A loop phenylalanine stands at the center of this site on the target, a phytocyanin domain-containing protein from Liliopsida. The starting design, an 81-residue minibinder, meets its ring with side chains from two helices.

Target sequence: MKKLILVVIWGTFLTGGQQRSAAVEHIVGNSTWTIPASNSYYNDWARNTTFLVGDDLVFKFETGFYDMIQVSREEYEGCRYENPYRSFVIGPAKITFREEGTFYYLCSFGNYCSLGMNFYVYVQA

Starting design: QNLSSEEIDELLKELKAEHRAAMAIHFALRAANKKGGSREIDEAIEETDNIMTVLAIAILYLRKKRKELDDDDDDDDDDDQ

Computed backbone of the complex, before any changes:
């Protein structure tokens, strides 16, 4: 009985879910990557979205107007970007989540990060 | 007060070009700052940040206005004759 229950639960995790059928493509903010009307817009969007390993994150922006910078938590909290993990200056930008974790994103142009061009995501296995 | 669609398109073209120029200067200043910053370079970087921000806000406003004019032109659902 215990072995059968474990197999069923484990098999459900292995065979179920969208993460095995196709990568889900998440359009950041469900729109263009831009200065938002409210400072919380992108984080509110991220909180209402489930992110899994294998999913894509897409930043829709016109080259020359915005960038997308992946930073550490400490840099994110200060809108700093001196040591980015990843930098994209050509839009649109697409990344694939390769591992679970918490990832932090911002725009480095002008004061746009402080105006709300920032968010973080929790990515689940 | 009442800009035409052609006037908005021309302003958008000019503001976009200025935003790209400000970004190019910003990156050049950051490269100079990497080799050994100064207060003058730091202040210039801040000025390019402010310029880019003002331009982006103006561009977003004009894009919104342009969309409103497109929506208002939807009264052509009728024949104009």
């Amino acid at each position: 009985m215990k072995k059968l229950i474990l197999v069923v639960i484990w098999g459900t995790f292995l065979t179920g879910g969208q993460q095995r059928s196709a990568a889900v493509e998440h359009i950041v903010g469900n729109s263009t990557w831009t200065i938002p009307a409210s400072n919380s817009y992108y984080n509110d969007w991220a909180r209402n979205t489930t992110f899994l390993v294998g999913d894509d994150l897409v930043f829709k922006f016109e080259t020359g107007f915005y960038d997308m910078i992946q930073v550490s938590r400490e840099e994110y909290e200060g809108c700093r970007y001196e040591n980015p993990y990843r930098s994209f200056v050509i839009g649109p930008a697409k990344i694939t989540f390769r591992e679970e974790g918490t990832f932090y994103y911002l725009c480095s142009f002008g004061n746009y990060c402080s105006l709300g061009m920032n968010f973080y995501v929790y990515v689940q296995a | 007060q009442n800009l035409s669609s052609e006037e908005i398109d021309e302003l958008l073209k000019e503001l976009k070009a200025e935003h790209r120029a400000a970004m190019a200067i910003h990156f050049a200043l950051r490269a100079a700052n990497k080799k050994g910053g100064s207060r003058e370079i730091d202040e210039a970087i801040e000025e390019t940040d402010n310029i880019m921000t003002v331009l982006a806000i103006a561009i977003l406003y004009l894009r919104k206005k342009r969309k409103e004019l497109d929506d208002d032109d939807d009264d052509d659902d009728d024949d104009d004759q």

All structures and binding outcomes here are computed, not measured.

That ring is target Phe109, and binder His19, Met23 and Phe27 on helix 1 and Met52 on helix 2 gather around it. Target Ile35, Phe65 and Tyr112 extend the hydrophobic surface, while target Glu62, Tyr81 and Asn111 offer polar partners. Each round makes changes to the best binder so far, called the working design.

## Round 1

The predicted effect of Arg30Glu/Met52Ile/Leu60His on binding is unfavorable. Originally, Arg30 hydrogen-bonds to target Tyr81, Met52 lies against target Phe109 and Gly110, and Leu60 meets target Ile35. The variant cannot be placed reliably, and the effects of charge reversal, branching and added polarity cannot be separated.

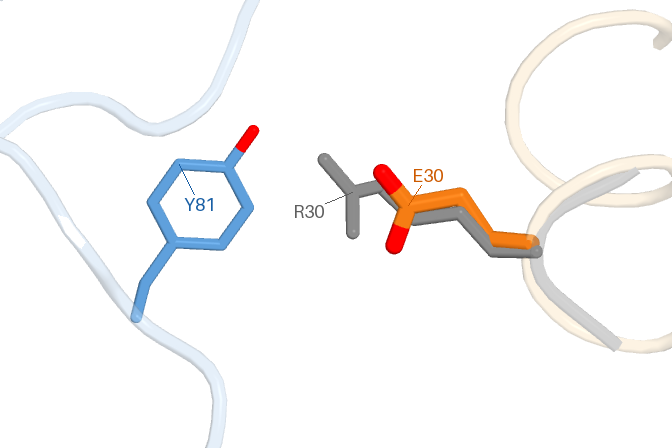
Arg30Glu overlaid on the earlier pose near target Tyr81, with the old side chain gray, the new one orange and the target blue. In every panel, a dashed line is a polar contact in that particular model; the text follows the consensus of the predictions, so the two can differ.

## Round 2

The Met52Arg/Ile59Val variant underperforms the working design in modelled binding. Its position on the target is uncertain. Plausibly, arginine brings charge to a nonpolar contact with target Phe109, or valine falls short of target Phe65, which Ile59 reaches from helix 2.

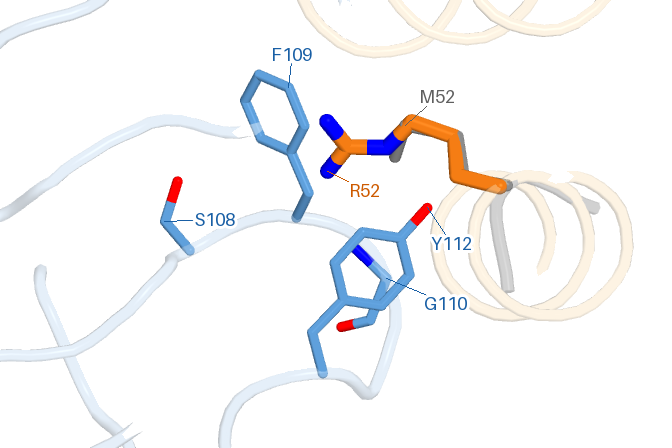
Met52Arg overlaid on the earlier pose, with target Ser108, Phe109, Gly110 and Tyr112.

## Round 3

With Met23Asp/Ala56Ser, predicted binding drops, and no dependable pose emerges. Met23 rests on target Gly64 and Phe109, and Ala56, on helix 2, on target Tyr112. Both changes put polar groups at nonpolar contacts, where shedding water is probably costly.

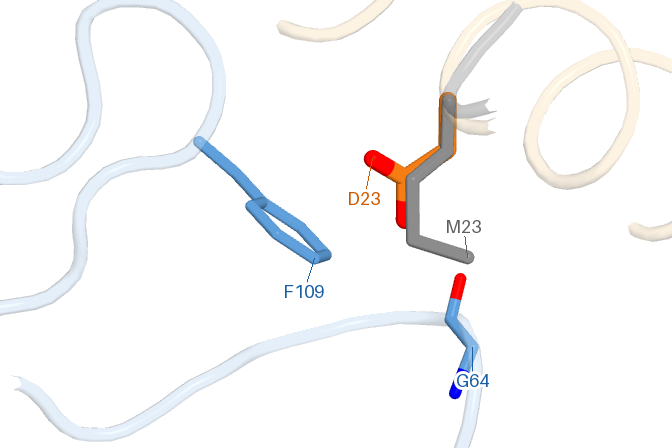
Met23Asp overlaid on the earlier pose, with target Gly64 and Phe109.

## Round 4

In silico, Thr53Met should lower affinity. Thr53, on helix 2, hydrogen-bonds to the backbone of target Asn111. Methionine lacks the hydroxyl and needs more room; either could explain the result, though the variant's own contacts are unresolved.

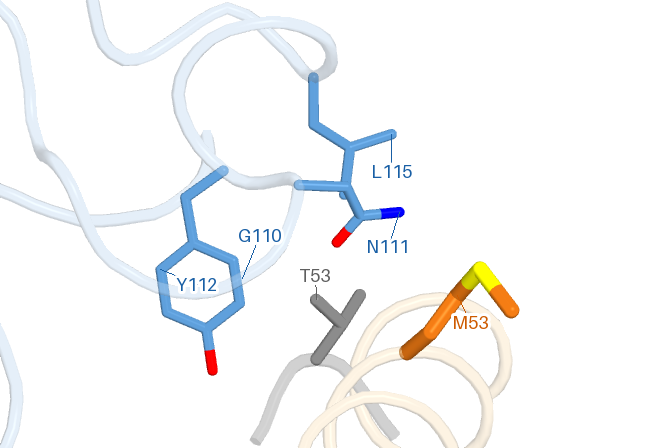
Thr53Met with target Gly110, Asn111, Tyr112 and Leu115.

## Round 5

His19Arg/Met52Leu/Leu60Val has an unfavorable computed effect on binding and yields no trustworthy pose. His19 sits against target Phe65 and Phe109 while hydrogen-bonding to target Tyr112, a combination arginine may struggle to reproduce. The other changes reshape side chains facing target Phe109 and Ile35, so any of the three could be responsible.

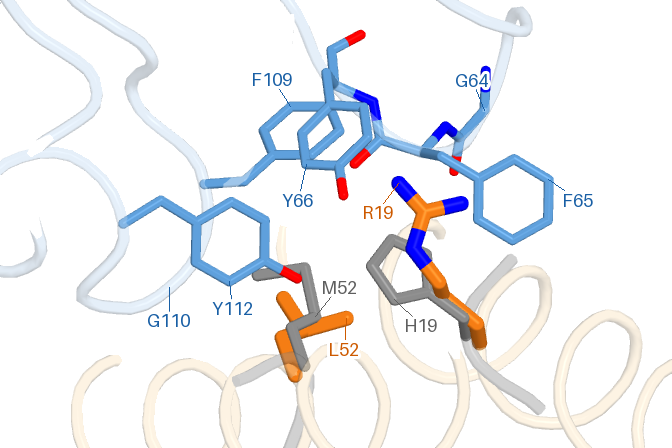
His19Arg/Met52Leu overlaid on the earlier pose, with target Phe65, Phe109 and Tyr112.

## Round 6

The His19Val/Asn50Tyr variant is predicted to bind less well than the working design. Valine cannot keep the hydrogen bond to target Tyr112, and tyrosine may be too long to replace the one from Asn50, on helix 2, to target Asn111. No reliable structure settles which matters.

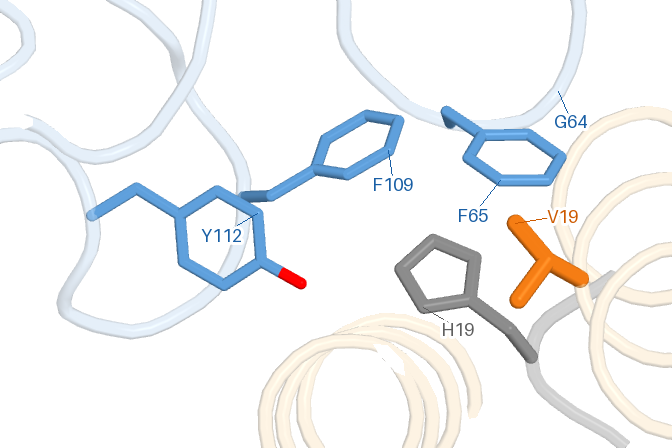
His19Val with target Gly64, Phe65, Phe109 and Tyr112.

## Round 7

Given Asp49Leu/Thr53Phe, modelled binding falls. Asp49 and Thr53 hydrogen-bond from helix 2 to the target backbone at Gly110 and Asn111, respectively. Their hydrophobic replacements cannot do so, which may be why the variant finds no convincing placement.

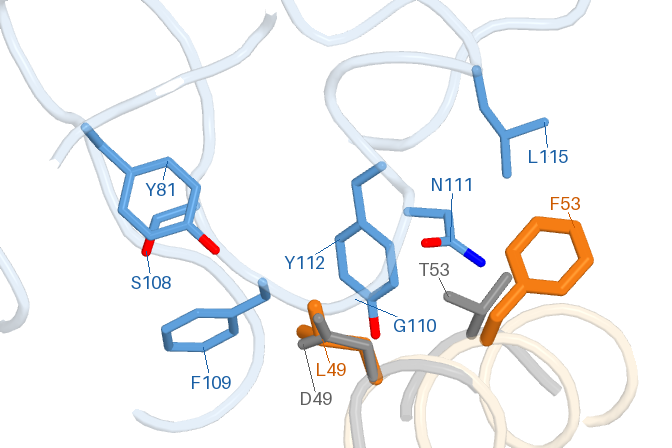
Asp49Leu/Thr53Phe overlaid on the earlier pose, with target Gly110, Asn111 and their neighbors.

## Round 8

Arg20Phe/Arg30Glu/Asp49Phe is expected to weaken affinity. It removes the groups behind a salt bridge from helix 1 to target Glu62 and hydrogen bonds to target Tyr81 and Gly110. The new contacts cannot be read with confidence, and the starting sequence remains the working design.

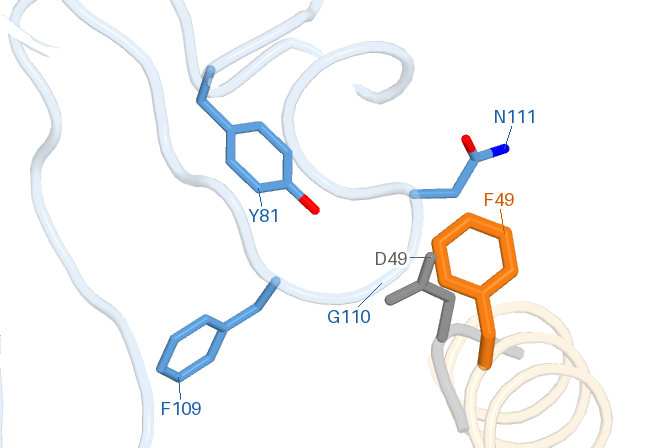
Asp49Phe with target Tyr81, Phe109, Gly110 and Asn111.

## Round 9

The predicted effect of Ala56Met on binding is strongly favorable. Where alanine touches only target Tyr112, methionine also reaches target Ile35, Phe65 and Tyr66. Its long, flexible, nonpolar side chain appears to fill a hollow among them. Elsewhere, binder Arg30 gains hydrogen bonds to the side chain and backbone of target Ser108. The change enters the working design.

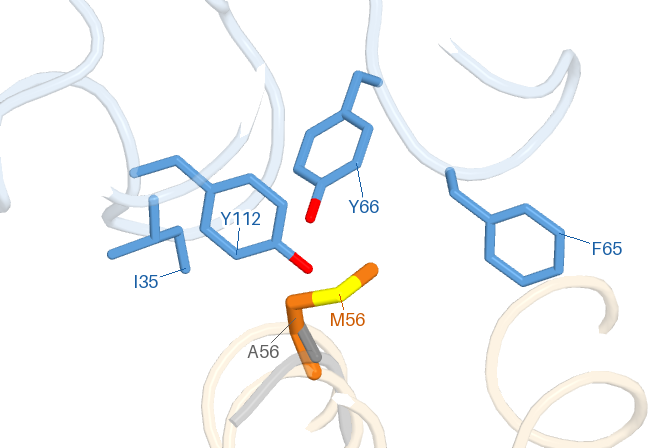
Ala56Met with target Ile35, Phe65, Tyr66 and Tyr112.

## Round 10

The Leu60Phe/Arg63Lys variant falls far below the working design in predicted binding. Leu60 lies against target Ile35, while Arg63, further along helix 2, has no steady partner at this stage. A rigid ring may crowd the site, but the pose is unreliable and the lysine cannot be ruled out.

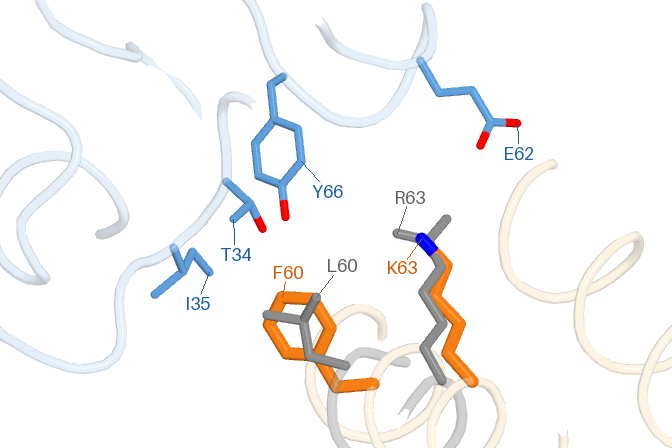
Leu60Phe/Arg63Lys with target Thr34, Ile35, Glu62 and Tyr66.

## Round 11

With His26Lys/Asp49Asn/Asp74Ser, computed binding rises. His26, on helix 1, makes no lasting contact, whereas the longer lysine hydrogen-bonds to target Tyr81 and the backbone of target Ser108. Asn49 stays against target Gly110 without the aspartate's hydrogen bond, and position 74 remains out of contact.

Binder Met23 loses target Gly64, binder Phe27 loses target Phe109, and binder Arg30 gives up its bond to the target Ser108 backbone. The lysine's bonds may outweigh these losses, but its share is not isolated. All three changes are carried forward.

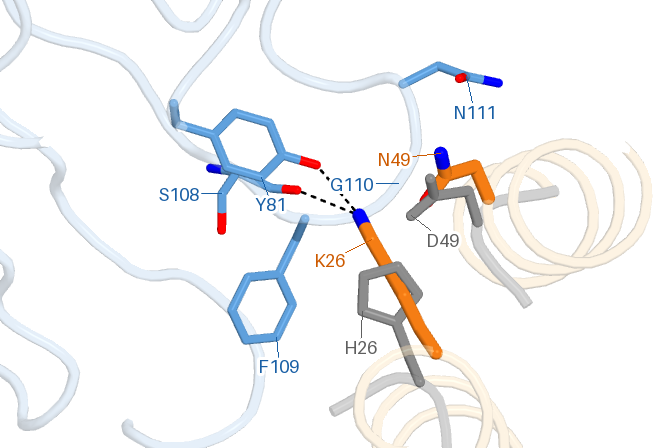
His26Lys/Asp49Asn with target Tyr81, Ser108 and Gly110.

## Round 12

In silico, Met23His/Leu60Ile should raise affinity. Histidine keeps the contact with target Phe109, offering a ring in place of a flexible chain. Leu60 by now only grazes target Thr34, Ile35 and Tyr66, whereas isoleucine settles against Ile35, perhaps because it branches nearer the backbone. Either change may contribute, and both are kept.

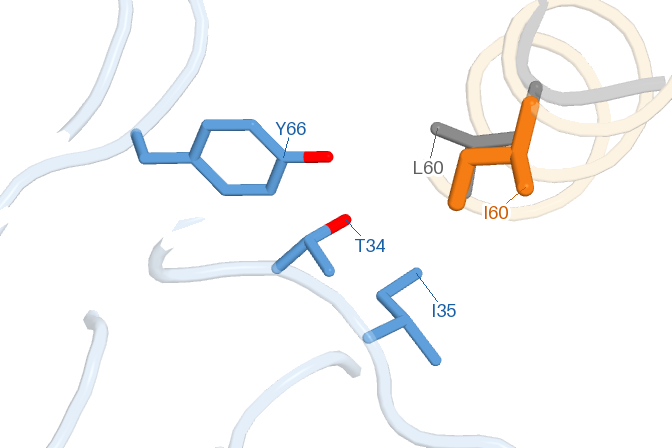
Leu60Ile with target Thr34, Ile35 and Tyr66.

## Round 13

Glu18Lys/Glu46Asp/Asp77Leu has essentially no predicted effect on binding. Position 18 on helix 1 and positions 46 and 77 on helix 2 lack steady target contacts before and after, which probably explains the tolerance. The changes are not kept.

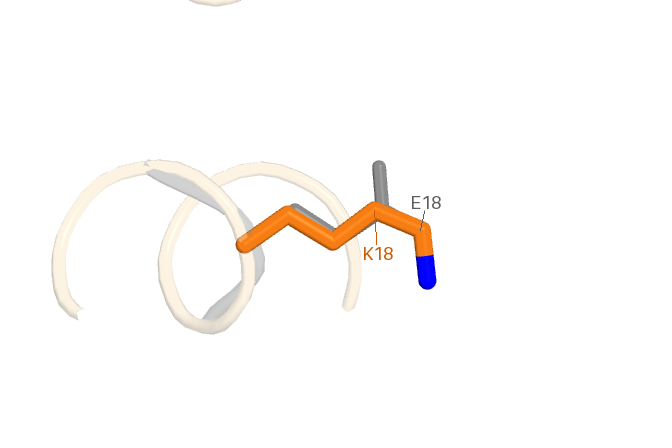
Glu18Lys, with no target residue close enough to draw.

## Round 14

The Arg63Tyr variant parallels the working design in modelled binding. Arg63, now salt-bridged to target Glu62 again, gives way to a tyrosine that hydrogen-bonds to the same residue. One polar interaction seems to substitute for the other, and arginine stays.

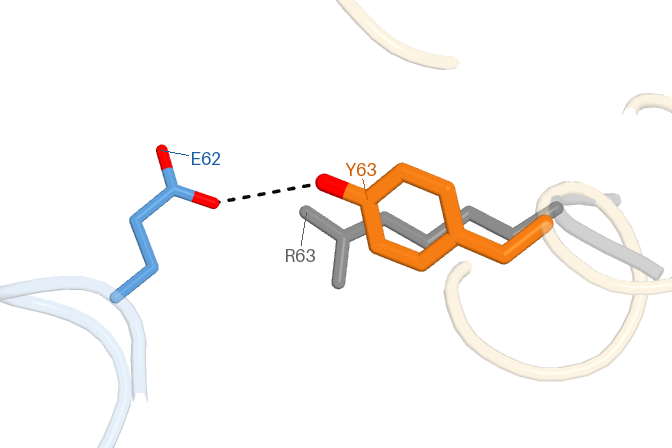
Arg63Tyr with target Glu62.

## Round 15

Given Arg39Lys/Ile57Leu, predicted binding stays level. Neither original helix 2 residue holds a target contact. Lys39 makes none either, while Leu57 reaches target Ile35 without evident benefit, so the pair is set aside.

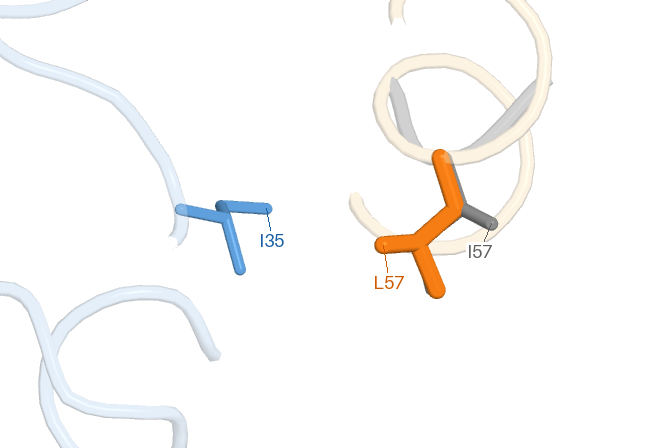
Ile57Leu with target Ile35.

## Round 16

Gln1Ser/Ile57Leu is not expected to alter affinity. Position 1, in the binder's terminal loop, stays out of contact, and Leu57 again meets target Ile35. That contact may add little because binder Met56 and Ile60 already cover this residue. Neither change is adopted.

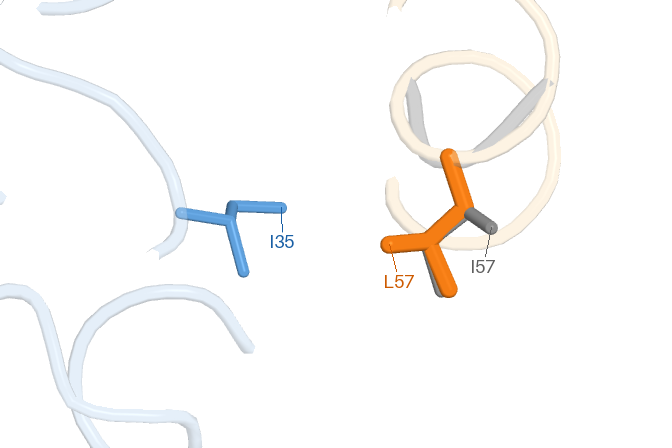
Ile57Leu beside target Ile35.

## Round 17

The computed effect of Ala21Pro/Glu46Asp/Asp70Thr on binding is unfavorable. None of these positions engages the target before or after, so contacts do not explain it. Proline lacks the backbone amide hydrogen a helix needs and may distort helix 1 between binder His19 and His23.

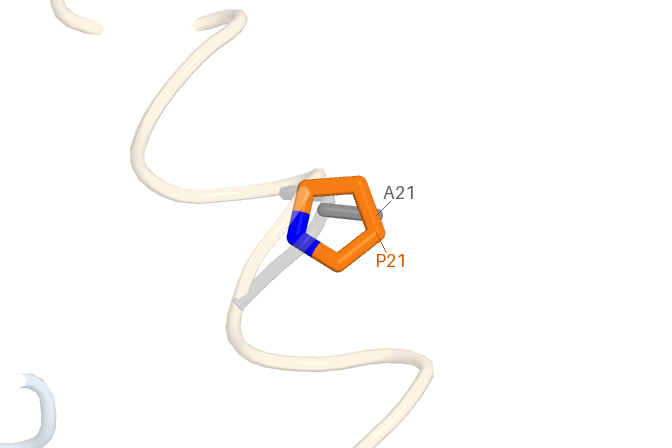
Ala21Pro, with no target residue near enough to show.

## Round 18

The Asp77Leu variant roughly matches the working design in predicted binding. Neither side chain holds a target contact from this acidic end of helix 2. The result agrees with round 13, and aspartate stays.

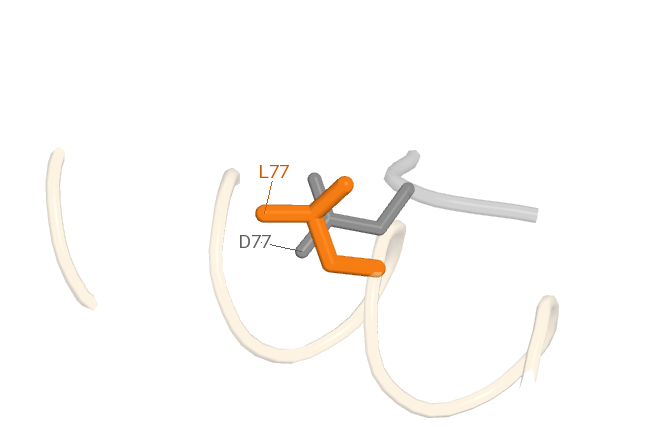
Asp77Leu, with no target residue within drawing range.

## Round 19

With Ala21Pro/Lys64Gln, modelled binding drops. Contacts offer no explanation, since neither position has a steady one in either form. Proline at 21 is shared with round 17, which strengthens the suspicion of a disturbed helix 1, although it is never tested alone.

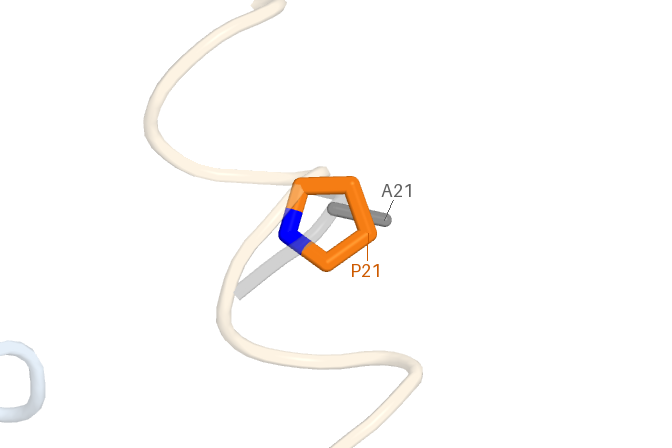
Ala21Pro, with no target residue close enough to appear.

## The resulting design

The best design is the working design from round 12, carrying Met23His/His26Lys/Asp49Asn/Ala56Met/Leu60Ile/Asp74Ser. Its predicted binding is far better than the start's, and its interface is modelled with confidence.

Final design: QNLSSEEIDELLKELKAEHRAAHAIKFALRAANKKGGSREIDEAIEETNNIMTVLMIAIIYLRKKRKELDDDDSDDDDDDQ

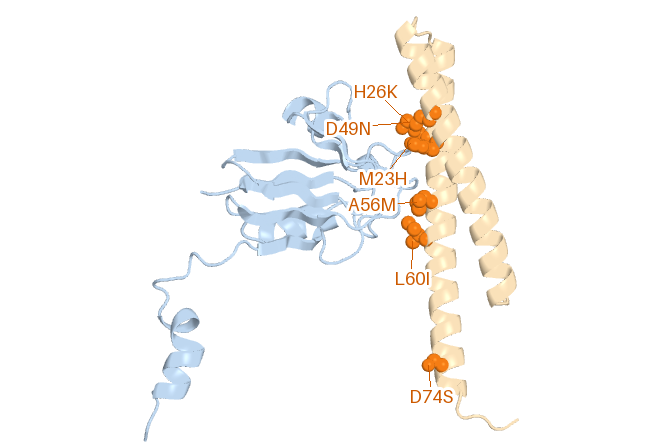
The final complex, with the target pale blue, the binder pale orange and side chains that differ from the start as orange spheres.

## What this target wants

The predictions favor close, mostly nonpolar packing over the target's aromatic loops. The clearest gain is methionine at binder position 56, reaching target Ile35, Phe65, Tyr66 and Tyr112. Around target Phe109, the favored binder has histidines at 19 and 23 and methionine at 52, with His19 also hydrogen-bonding to target Tyr112. Isoleucine at 60 covers target Ile35.

Around this core, the predictions favor compact polar side chains along target Gly110 and Asn111: binder Asn49, Asn50 and Thr53. Long basic side chains serve the edges, with binder Lys26 bonding to target Tyr81 and Ser108, binder Arg30 pairing with target Glu82, and binder Lys16 and Arg63 pairing with target Glu62. Tyrosine does about as well at 63, and binder Lys16 and Arg20 also lie against target Phe65.

The predictions disfavor methionine at 53. Less certainly, because the changes come in groups, they disfavor bulky hydrophobic residues at 49 or 53, aspartate at 23, glutamate at 30, phenylalanine at 60, replacement of His19 or Met52, and proline within helix 1. The other changes tried away from the interface show no predicted benefit of their own.